# Side-chain substitutions in an antibody Fv against a bacterial integral membrane protein

The target was a bacterial integral membrane protein, possibly represented here by a single domain. Its site comprised a helical surface rich in acidic residues, together with adjoining loops and strands.

Target sequence: MKELRLFLDYKCYPVWVYNDAGILKENDLPDELKQDEYLDEKLTCLQDEYDKLFIDTEIEFRYEAFKDEKEKEEFLHEFIEVQKYLKETLGKEYNIVNKILV

Starting Fv: VH: EVQLVQSGAEVKKPGASVKVSCKASGYNIALRAKHWVRQAPGQGLEWIGGILLIISKTKYRQKFQGRVTMTADTSTSTVYMELSSLRSEDTAVYYCARMPRSSYRPYSVRDDDVWGQGTLVTVSS VL: DVQVTQSPSSLSASVGDRVTITCRSSQSLRDRIGINSLSWYLHKPGKAPQLLIYEASNRYSGVPDRFSGSGSGTDFTLTISSLQPEDFATYYCMQDYSDERTFGQGTKVEIK

Folding the sequences together gives this model.
Amino acid sequence: MKELRLFLDYKCYPVWVYNDAGILKENDLPDELKQDEYLDEKLTCLQDEYDKLFIDTEIEFRYEAFKDEKEKEEFLHEFIEVQKYLKETLGKEYNIVNKILV
Amino acid sequence: EVQLVQSGAEVKKPGASVKVSCKASGYNIALRAKHWVRQAPGQGLEWIGGILLIISKTKYRQKFQGRVTMTADTSTSTVYMELSSLRSEDTAVYYCARMPRSSYRPYSVRDDDVWGQGTLVTVSS
Amino acid sequence: DVQVTQSPSSLSASVGDRVTITCRSSQSLRDRIGINSLSWYLHKPGKAPQLLIYEASNRYSGVPDRFSGSGSGTDFTLTISSLQPEDFATYYCMQDYSDERTFGQGTKVEIK
Repeated sequence: MKELRLFLDYKCYPVWVYNDAGILKENDLPDELKQDEYLDEKLTCLQDEYDKLFIDTEIEFRYEAFKDEKEKEEFLHEFIEVQKYLKETLGKEYNIVNKILV
Repeated sequence: EVQLVQSGAEVKKPGASVKVSCKASGYNIALRAKHWVRQAPGQGLEWIGGILLIISKTKYRQKFQGRVTMTADTSTSTVYMELSSLRSEDTAVYYCARMPRSSYRPYSVRDDDVWGQGTLVTVSS
Repeated sequence: DVQVTQSPSSLSASVGDRVTITCRSSQSLRDRIGINSLSWYLHKPGKAPQLLIYEASNRYSGVPDRFSGSGSGTDFTLTISSLQPEDFATYYCMQDYSDERTFGQGTKVEIK
């Protein structure tokens, strides 16, 4: 079964598409959702929020987690909503896996 | 085709509140941040805050935290900025704006720079 | 808290002059892939601000060729190659690298 994985990595889109052999196909929405501007914008905004947790200078690279627990919970909740939408829309064709950690 | 139309000028007393509206047309207001920027007489541009409905995010500049509230009504495509405990130094032209966002994966051709006409708020001493 | 500071605060120039305005950030605005989160705005009294340059060097749609942006990291420059009558205005740099957007204090370009 193909997989859609929600996963955060610095400067990466939060969706990863794996084929039924478990091989990574792309770091983007699957073809079925490439035209969903609302979903794409939401995921892009969530990527930007995650990226802001990093200090990235010429001499230093480090992760600074959320300082406010409420902000962290609101951020994670948005990914739970994305997971629900993906299951409703493509759950027959894809295994929907949420690996979001902050 | 994207337009932002703001409510009219207001005169307020110190200690009152003001609520400025910004009606958007030509796009879904959930998809782009709306920013509020002001200019007091003889001063530069000052960012007040912004609202981004698609991820339920609101951010205010620290100096306005506790005095400003930004809300939206998607059924009327309108965003609002309310500023409370007004003082004379809050006299300014207030703009709502949709501004391009710098990001790794930009929404390039649809990320327009669009400003409302401005709303003069006068706080009489 | 990211601060941006412009220089000069004002200048006098004639039509046809080359004008340069600088903007310095308290921290780098450049990300790992080379995007600089720095914009330049033009503002005239009674008008809304107008975007000129985004991402340090990209001209916004409809902006004349005489406007150019350069720089990276902490130091940025707006250049007007041949000043026109409509270019007498106040210019602002603005960063959006952080959650807050920060404008510079402005540079007023006046007719000599």

Binder residues are labelled VH or VL, and numbering is sequential along each chain rather than following an antibody scheme. All structures and changes in binding were computed, and none was measured experimentally. Each trial made one substitution in the incumbent, the best design up to that point, and was judged against it.

## The VH loops and the helical surface

Trial 1, phenylalanine in place of VH Ile55 in CDR-H2, was computed to be neutral. Isoleucine had rested against target Lys42, Cys45, Leu46 and Glu49; the ring kept the last two and reached Glu74 and Phe75. Neighboring binder residues both gained and lost contacts, suggesting an even trade, and Ile55 stayed.

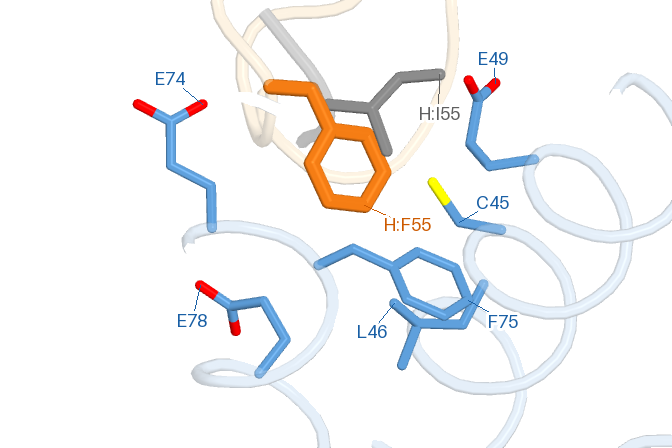
Phenylalanine (orange) in place of VH Ile55 (gray) near target Leu46, Glu49, Glu74 and Phe75 (blue), with the old binder overlaid on the new pose. Only one of the repeated predictions is pictured each time, with dashes for its possible hydrogen bonds; the discussion ignores those that don't recur across predictions.

Trial 2, asparagine in place of VH Ile54, gave a large predicted loss. This CDR-H2 isoleucine had nestled among target Tyr38, Glu41, Lys42 and Cys45, with a backbone hydrogen bond to Lys42. The variant could not be placed reliably, perhaps because a polar amide replaced that hydrophobic packing poorly.

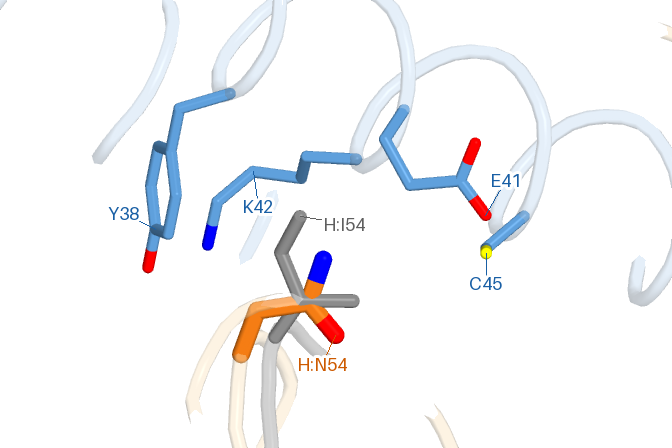
Asparagine in place of VH Ile54, overlaid on the earlier pose with target Tyr38, Glu41, Lys42 and Cys45.

In trial 3, aspartate in place of VH Ile55 was computed to be strongly unfavorable. No dependable binding geometry emerged. A carboxylate would plausibly forfeit the packing against target Cys45 and Leu46 while repelling Glu49.

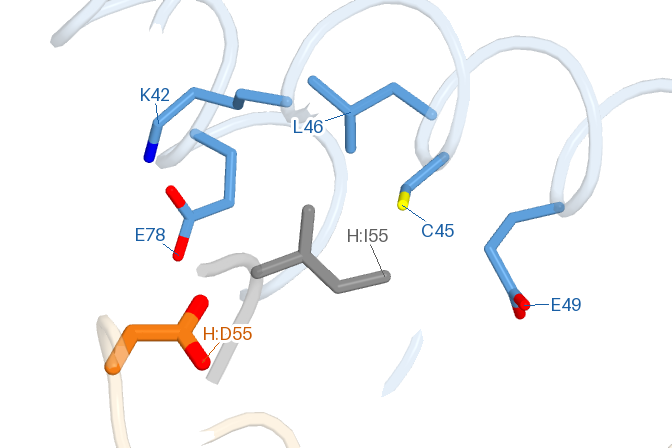
Aspartate in place of VH Ile55, overlaid on the earlier pose with target Cys45, Leu46 and Glu49.

Methionine in place of VH Arg101 in CDR-H3, tested in trial 4, was expected to hurt. Arginine had formed salt bridges with target Glu41 and Asp48, which an uncharged side chain cannot make. That was the likely cost, although the variant's placement remained uncertain.

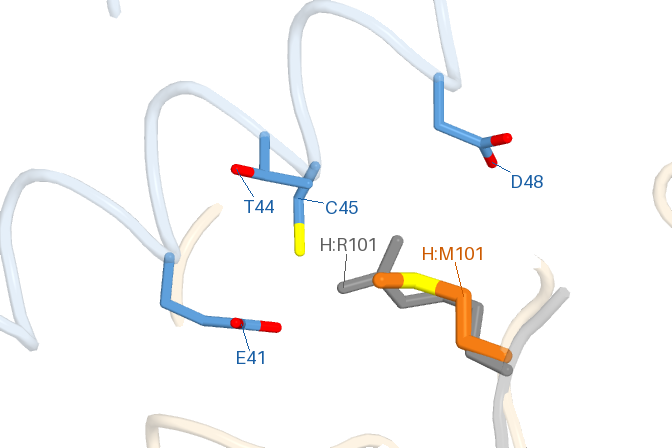
Methionine in place of VH Arg101, with target Glu41, Thr44, Cys45 and Asp48.

Trial 5 put arginine in place of VH Leu31 in CDR-H1, for a large predicted loss. Leucine had lain against target Tyr38, whereas the variant had no well-defined pose. Nonpolar packing may have mattered more here than adding positive charge near an acidic surface.

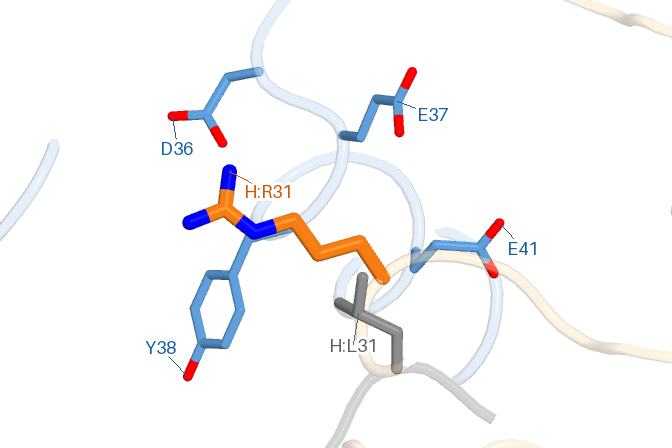
Arginine in place of VH Leu31, with target Asp36, Glu37, Tyr38 and Glu41.

In trial 6, lysine in place of VH Ile54 was expected to hurt greatly. The complex could not be modelled with confidence. Lysine presumably brought a charge close to target Lys42, where the branched hydrocarbon had fitted. The starting design remained the incumbent.

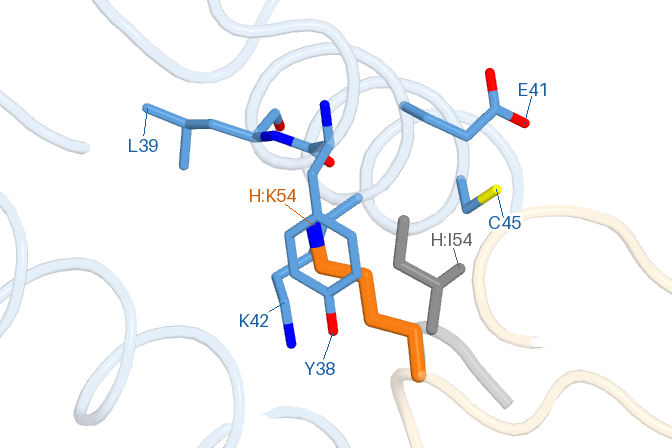
Lysine in place of VH Ile54, overlaid on the earlier pose with target Tyr38, Glu41, Lys42 and Cys45.

Trial 7 put glycine in place of VH Arg32 in CDR-H1, for a large predicted gain. A salt bridge to target Glu41 gave way to a backbone hydrogen bond with the same residue. VH Ala30 now met target Tyr38, VH Leu31 shifted from Tyr38 to Glu37, and VH Lys59 paired with target Glu49. Meanwhile, VH Leu52 loosened from target Cys45 and VH Ile54 lost its backbone hydrogen bond. Removing the side chain probably let the loop settle better against the helix. This variant became the incumbent.

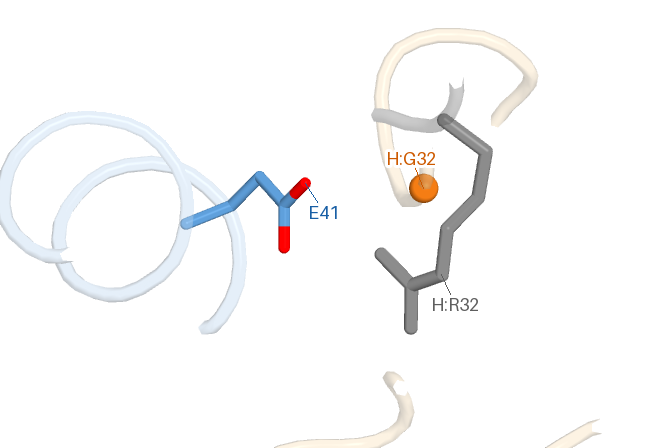
Glycine in place of VH Arg32, with target Glu41.

In trial 8, valine in place of VH Ile55 was computed to be unfavorable. The incumbent's isoleucine touched target Cys45, Leu46 and Glu78, but valine retained only Cys45, and the VH Lys59 salt bridge disappeared. One carbon shorter, valine apparently lacked the reach to cover this patch.

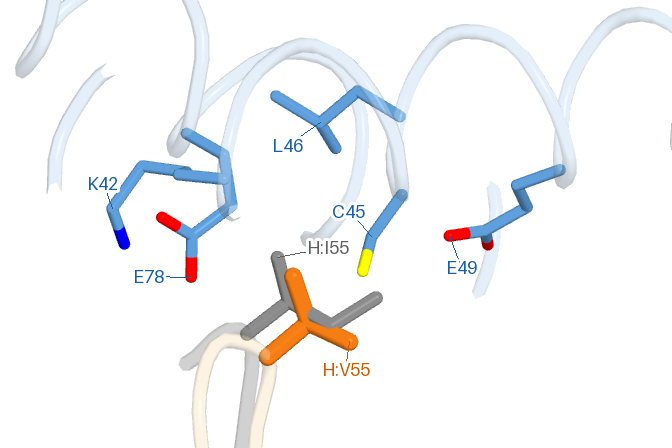
Valine in place of VH Ile55, with target Cys45, Leu46 and Glu78.

## CDR-H3 and its neighbors at the acidic residues

Trial 9, histidine in place of VH Arg105, produced a predicted loss. Histidine preserved the packing against target Tyr13 but not the salt bridges to Asp28 and Asp40, consistent with its shorter, mostly neutral side chain. A new contact between VH Tyr107 and target Asp28 evidently did not compensate.

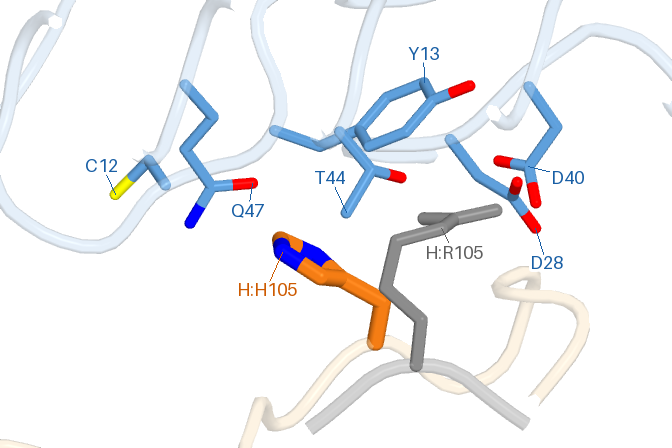
Histidine in place of VH Arg105, with target Tyr13, Asp28 and Asp40.

Tryptophan in place of VH Arg101, in trial 10, was computed to be strongly unfavorable. Instead of bridging target Glu41 and Asp48, the indole merely grazed Glu49 and Lys52. VL Arg32 also lost contact with target Asp56 and Phe61, suggesting that the bulky ring disturbed the wider interface.

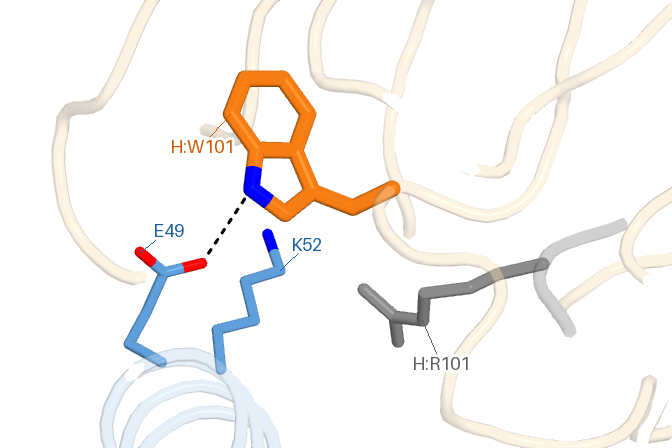
Tryptophan in place of VH Arg101 near target Glu49 and Lys52, with the old binder overlaid on the new pose.

In trial 11, tyrosine in place of VH Ile54 brought a large predicted loss. No reliable arrangement replaced the isoleucine's fit among target Tyr38, Glu41, Lys42 and Cys45. Together with asparagine and lysine, this result pointed to a niche suited to a compact aliphatic group.

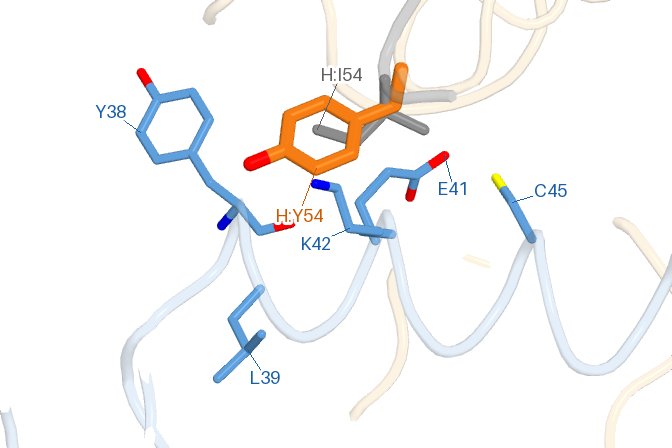
Tyrosine in place of VH Ile54, with target Tyr38, Glu41, Lys42 and Cys45.

Trial 12 placed tyrosine in place of VH Gly32 and was expected to hurt severely. Glycine had hydrogen-bonded to target Glu41 through its backbone, while the variant's geometry was uncertain. As with the original arginine, a large side chain may have obstructed the loop's approach.

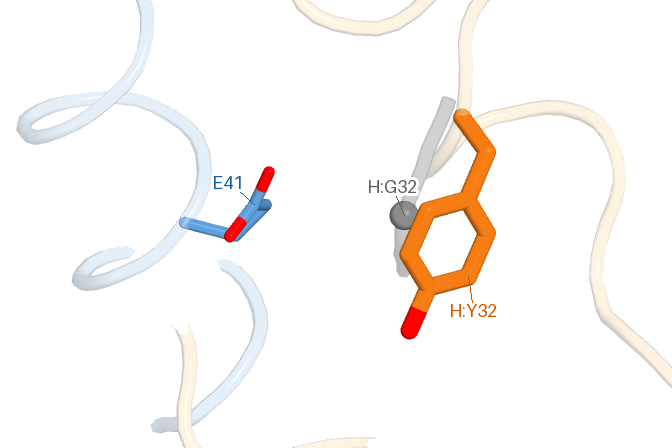
Tyrosine in place of VH Gly32, with target Glu41.

Proline in place of VH Arg101 was computed to be unfavorable in trial 13. Proline made no consistent contact with the target, giving up the salt bridges to Glu41 and Asp48. VH Ser103 gained a hydrogen bond to target Asp48, seemingly an inadequate replacement for charge pairing.

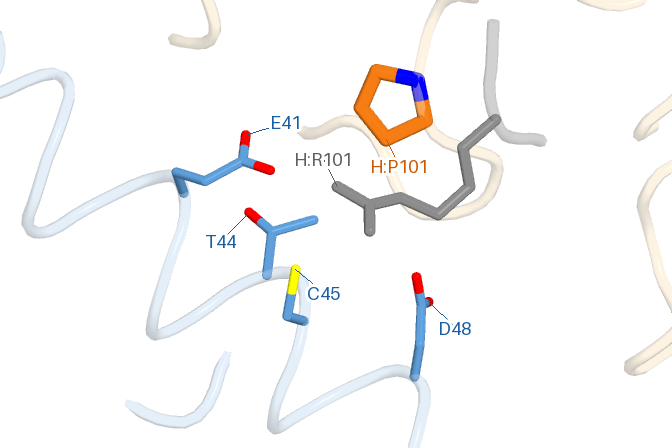
Proline in place of VH Arg101, with target Glu41, Thr44, Cys45 and Asp48.

## CDR-H1 and CDR-L1

Trial 14, histidine in place of VH Leu31, led to a large predicted loss. In the incumbent, leucine lay along target Glu37 and Glu41; the variant could not be positioned convincingly. Like arginine, histidine may have been too polar to pack against the hydrocarbon portions of this helix.

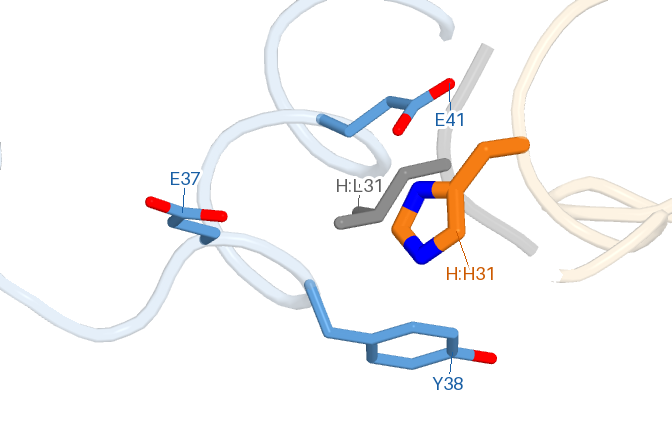
Histidine in place of VH Leu31, with target Glu37, Tyr38 and Glu41.

In trial 15, lysine in place of VH Ala30 was expected neither to help nor to hurt. Lysine gave up alanine's contact with target Tyr38 and only brushed Glu41. VH Asn28 and Leu31 engaged that tyrosine instead, possibly balancing the change. Alanine was retained.

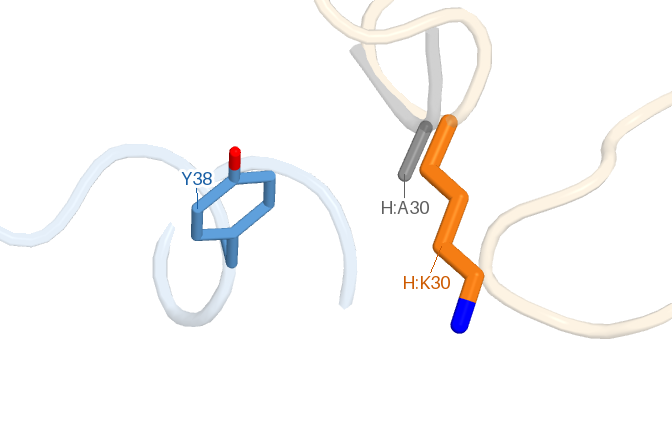
Lysine in place of VH Ala30, with target Tyr38.

Trial 16, isoleucine in place of VL Arg32 in CDR-L1, produced essentially no predicted change. Arginine had leaned on target Tyr10 and Phe61 and made a backbone hydrogen bond to Asp56, whereas isoleucine kept only Tyr10. The lost contacts appeared to contribute little, and the incumbent stood.

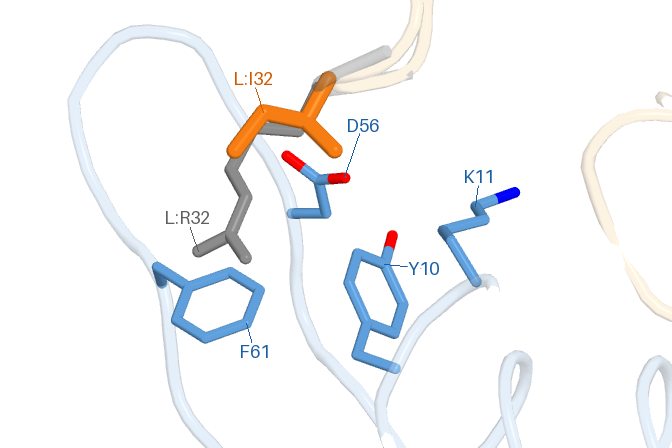
Isoleucine in place of VL Arg32, with target Tyr10, Asp56 and Phe61.

## The surface around target Cys45

In trial 17, tyrosine in place of VH Arg101 was expected to hurt. The ring packed against target Thr44, Cys45 and Asp48 and hydrogen-bonded to Asp48, while VH Arg110 took up a salt bridge with target Glu41. Even this well-connected neutral residue fell short, supporting the inference that the position favored a positive charge.

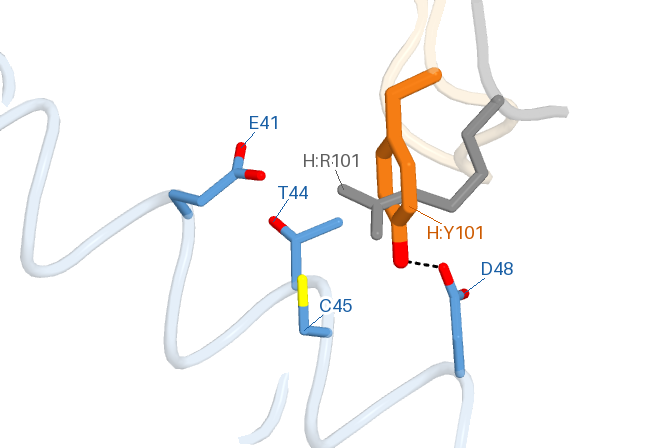
Tyrosine in place of VH Arg101, with target Glu41, Thr44, Cys45 and Asp48.

Trial 18, threonine in place of VH Leu52 in CDR-H2, was computed to be favorable. Leucine had only skimmed target Cys45 and Glu49, whereas threonine sat against Cys45. The smaller residue may have fitted better, but the salt bridge from VH Lys59 to target Glu49 was lost, so the contacts explained the gain only partly. The substitution was kept.

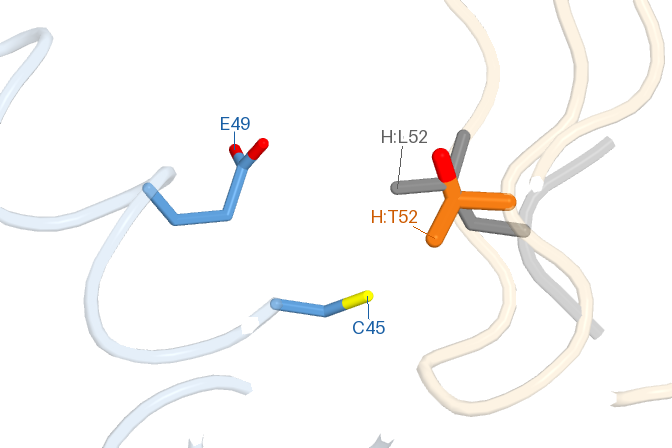
Threonine in place of VH Leu52, with target Cys45 and Glu49.

## The whole interface

The best design carried glycine in place of VH Arg32 and threonine in place of VH Leu52. It represented a large predicted gain over the start, with an interface modelled at moderate confidence.

Final Fv: VH: EVQLVQSGAEVKKPGASVKVSCKASGYNIALGAKHWVRQAPGQGLEWIGGITLIISKTKYRQKFQGRVTMTADTSTSTVYMELSSLRSEDTAVYYCARMPRSSYRPYSVRDDDVWGQGTLVTVSS VL: DVQVTQSPSSLSASVGDRVTITCRSSQSLRDRIGINSLSWYLHKPGKAPQLLIYEASNRYSGVPDRFSGSGSGTDFTLTISSLQPEDFATYYCMQDYSDERTFGQGTKVEIK

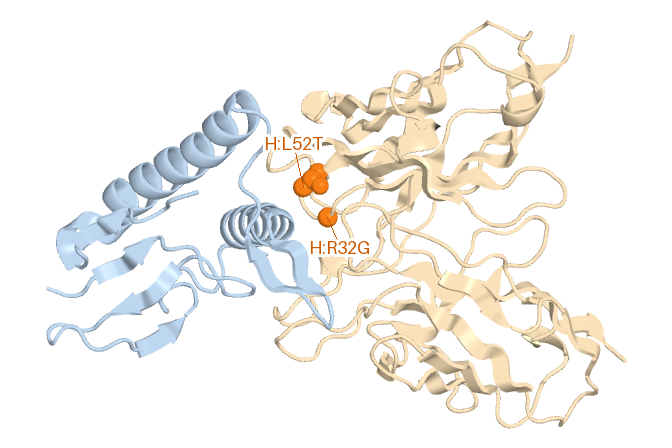
The final complex, with the target pale blue, the binder pale orange and side chains differing from the start shown as orange spheres.

The predictions favored a binder that met the target's helical surface with hydrophobic side chains: leucine at VH 31, isoleucine at VH 54, and a nonpolar residue with sufficient reach, isoleucine or phenylalanine, at VH 55. Beside these they preferred small residues, glycine at VH 32 and threonine at VH 52. Arginine was favored at VH 101, which in the final model paired with target Glu41, and at VH 105, which bridged target Asp28 and Asp40. VH 30 and VL 32 each tolerated the one alternative tried.

The predictions argued against bulk at VH 32, polar or charged residues at VH 31 and 54, tyrosine at VH 54, short or acidic residues at VH 55, and removal of the charge at VH 101 or 105. Acidic as the site was, positive charge was favored at those CDR-H3 positions and disfavored where it displaced the aliphatic packing of VH Leu31 or Ile54.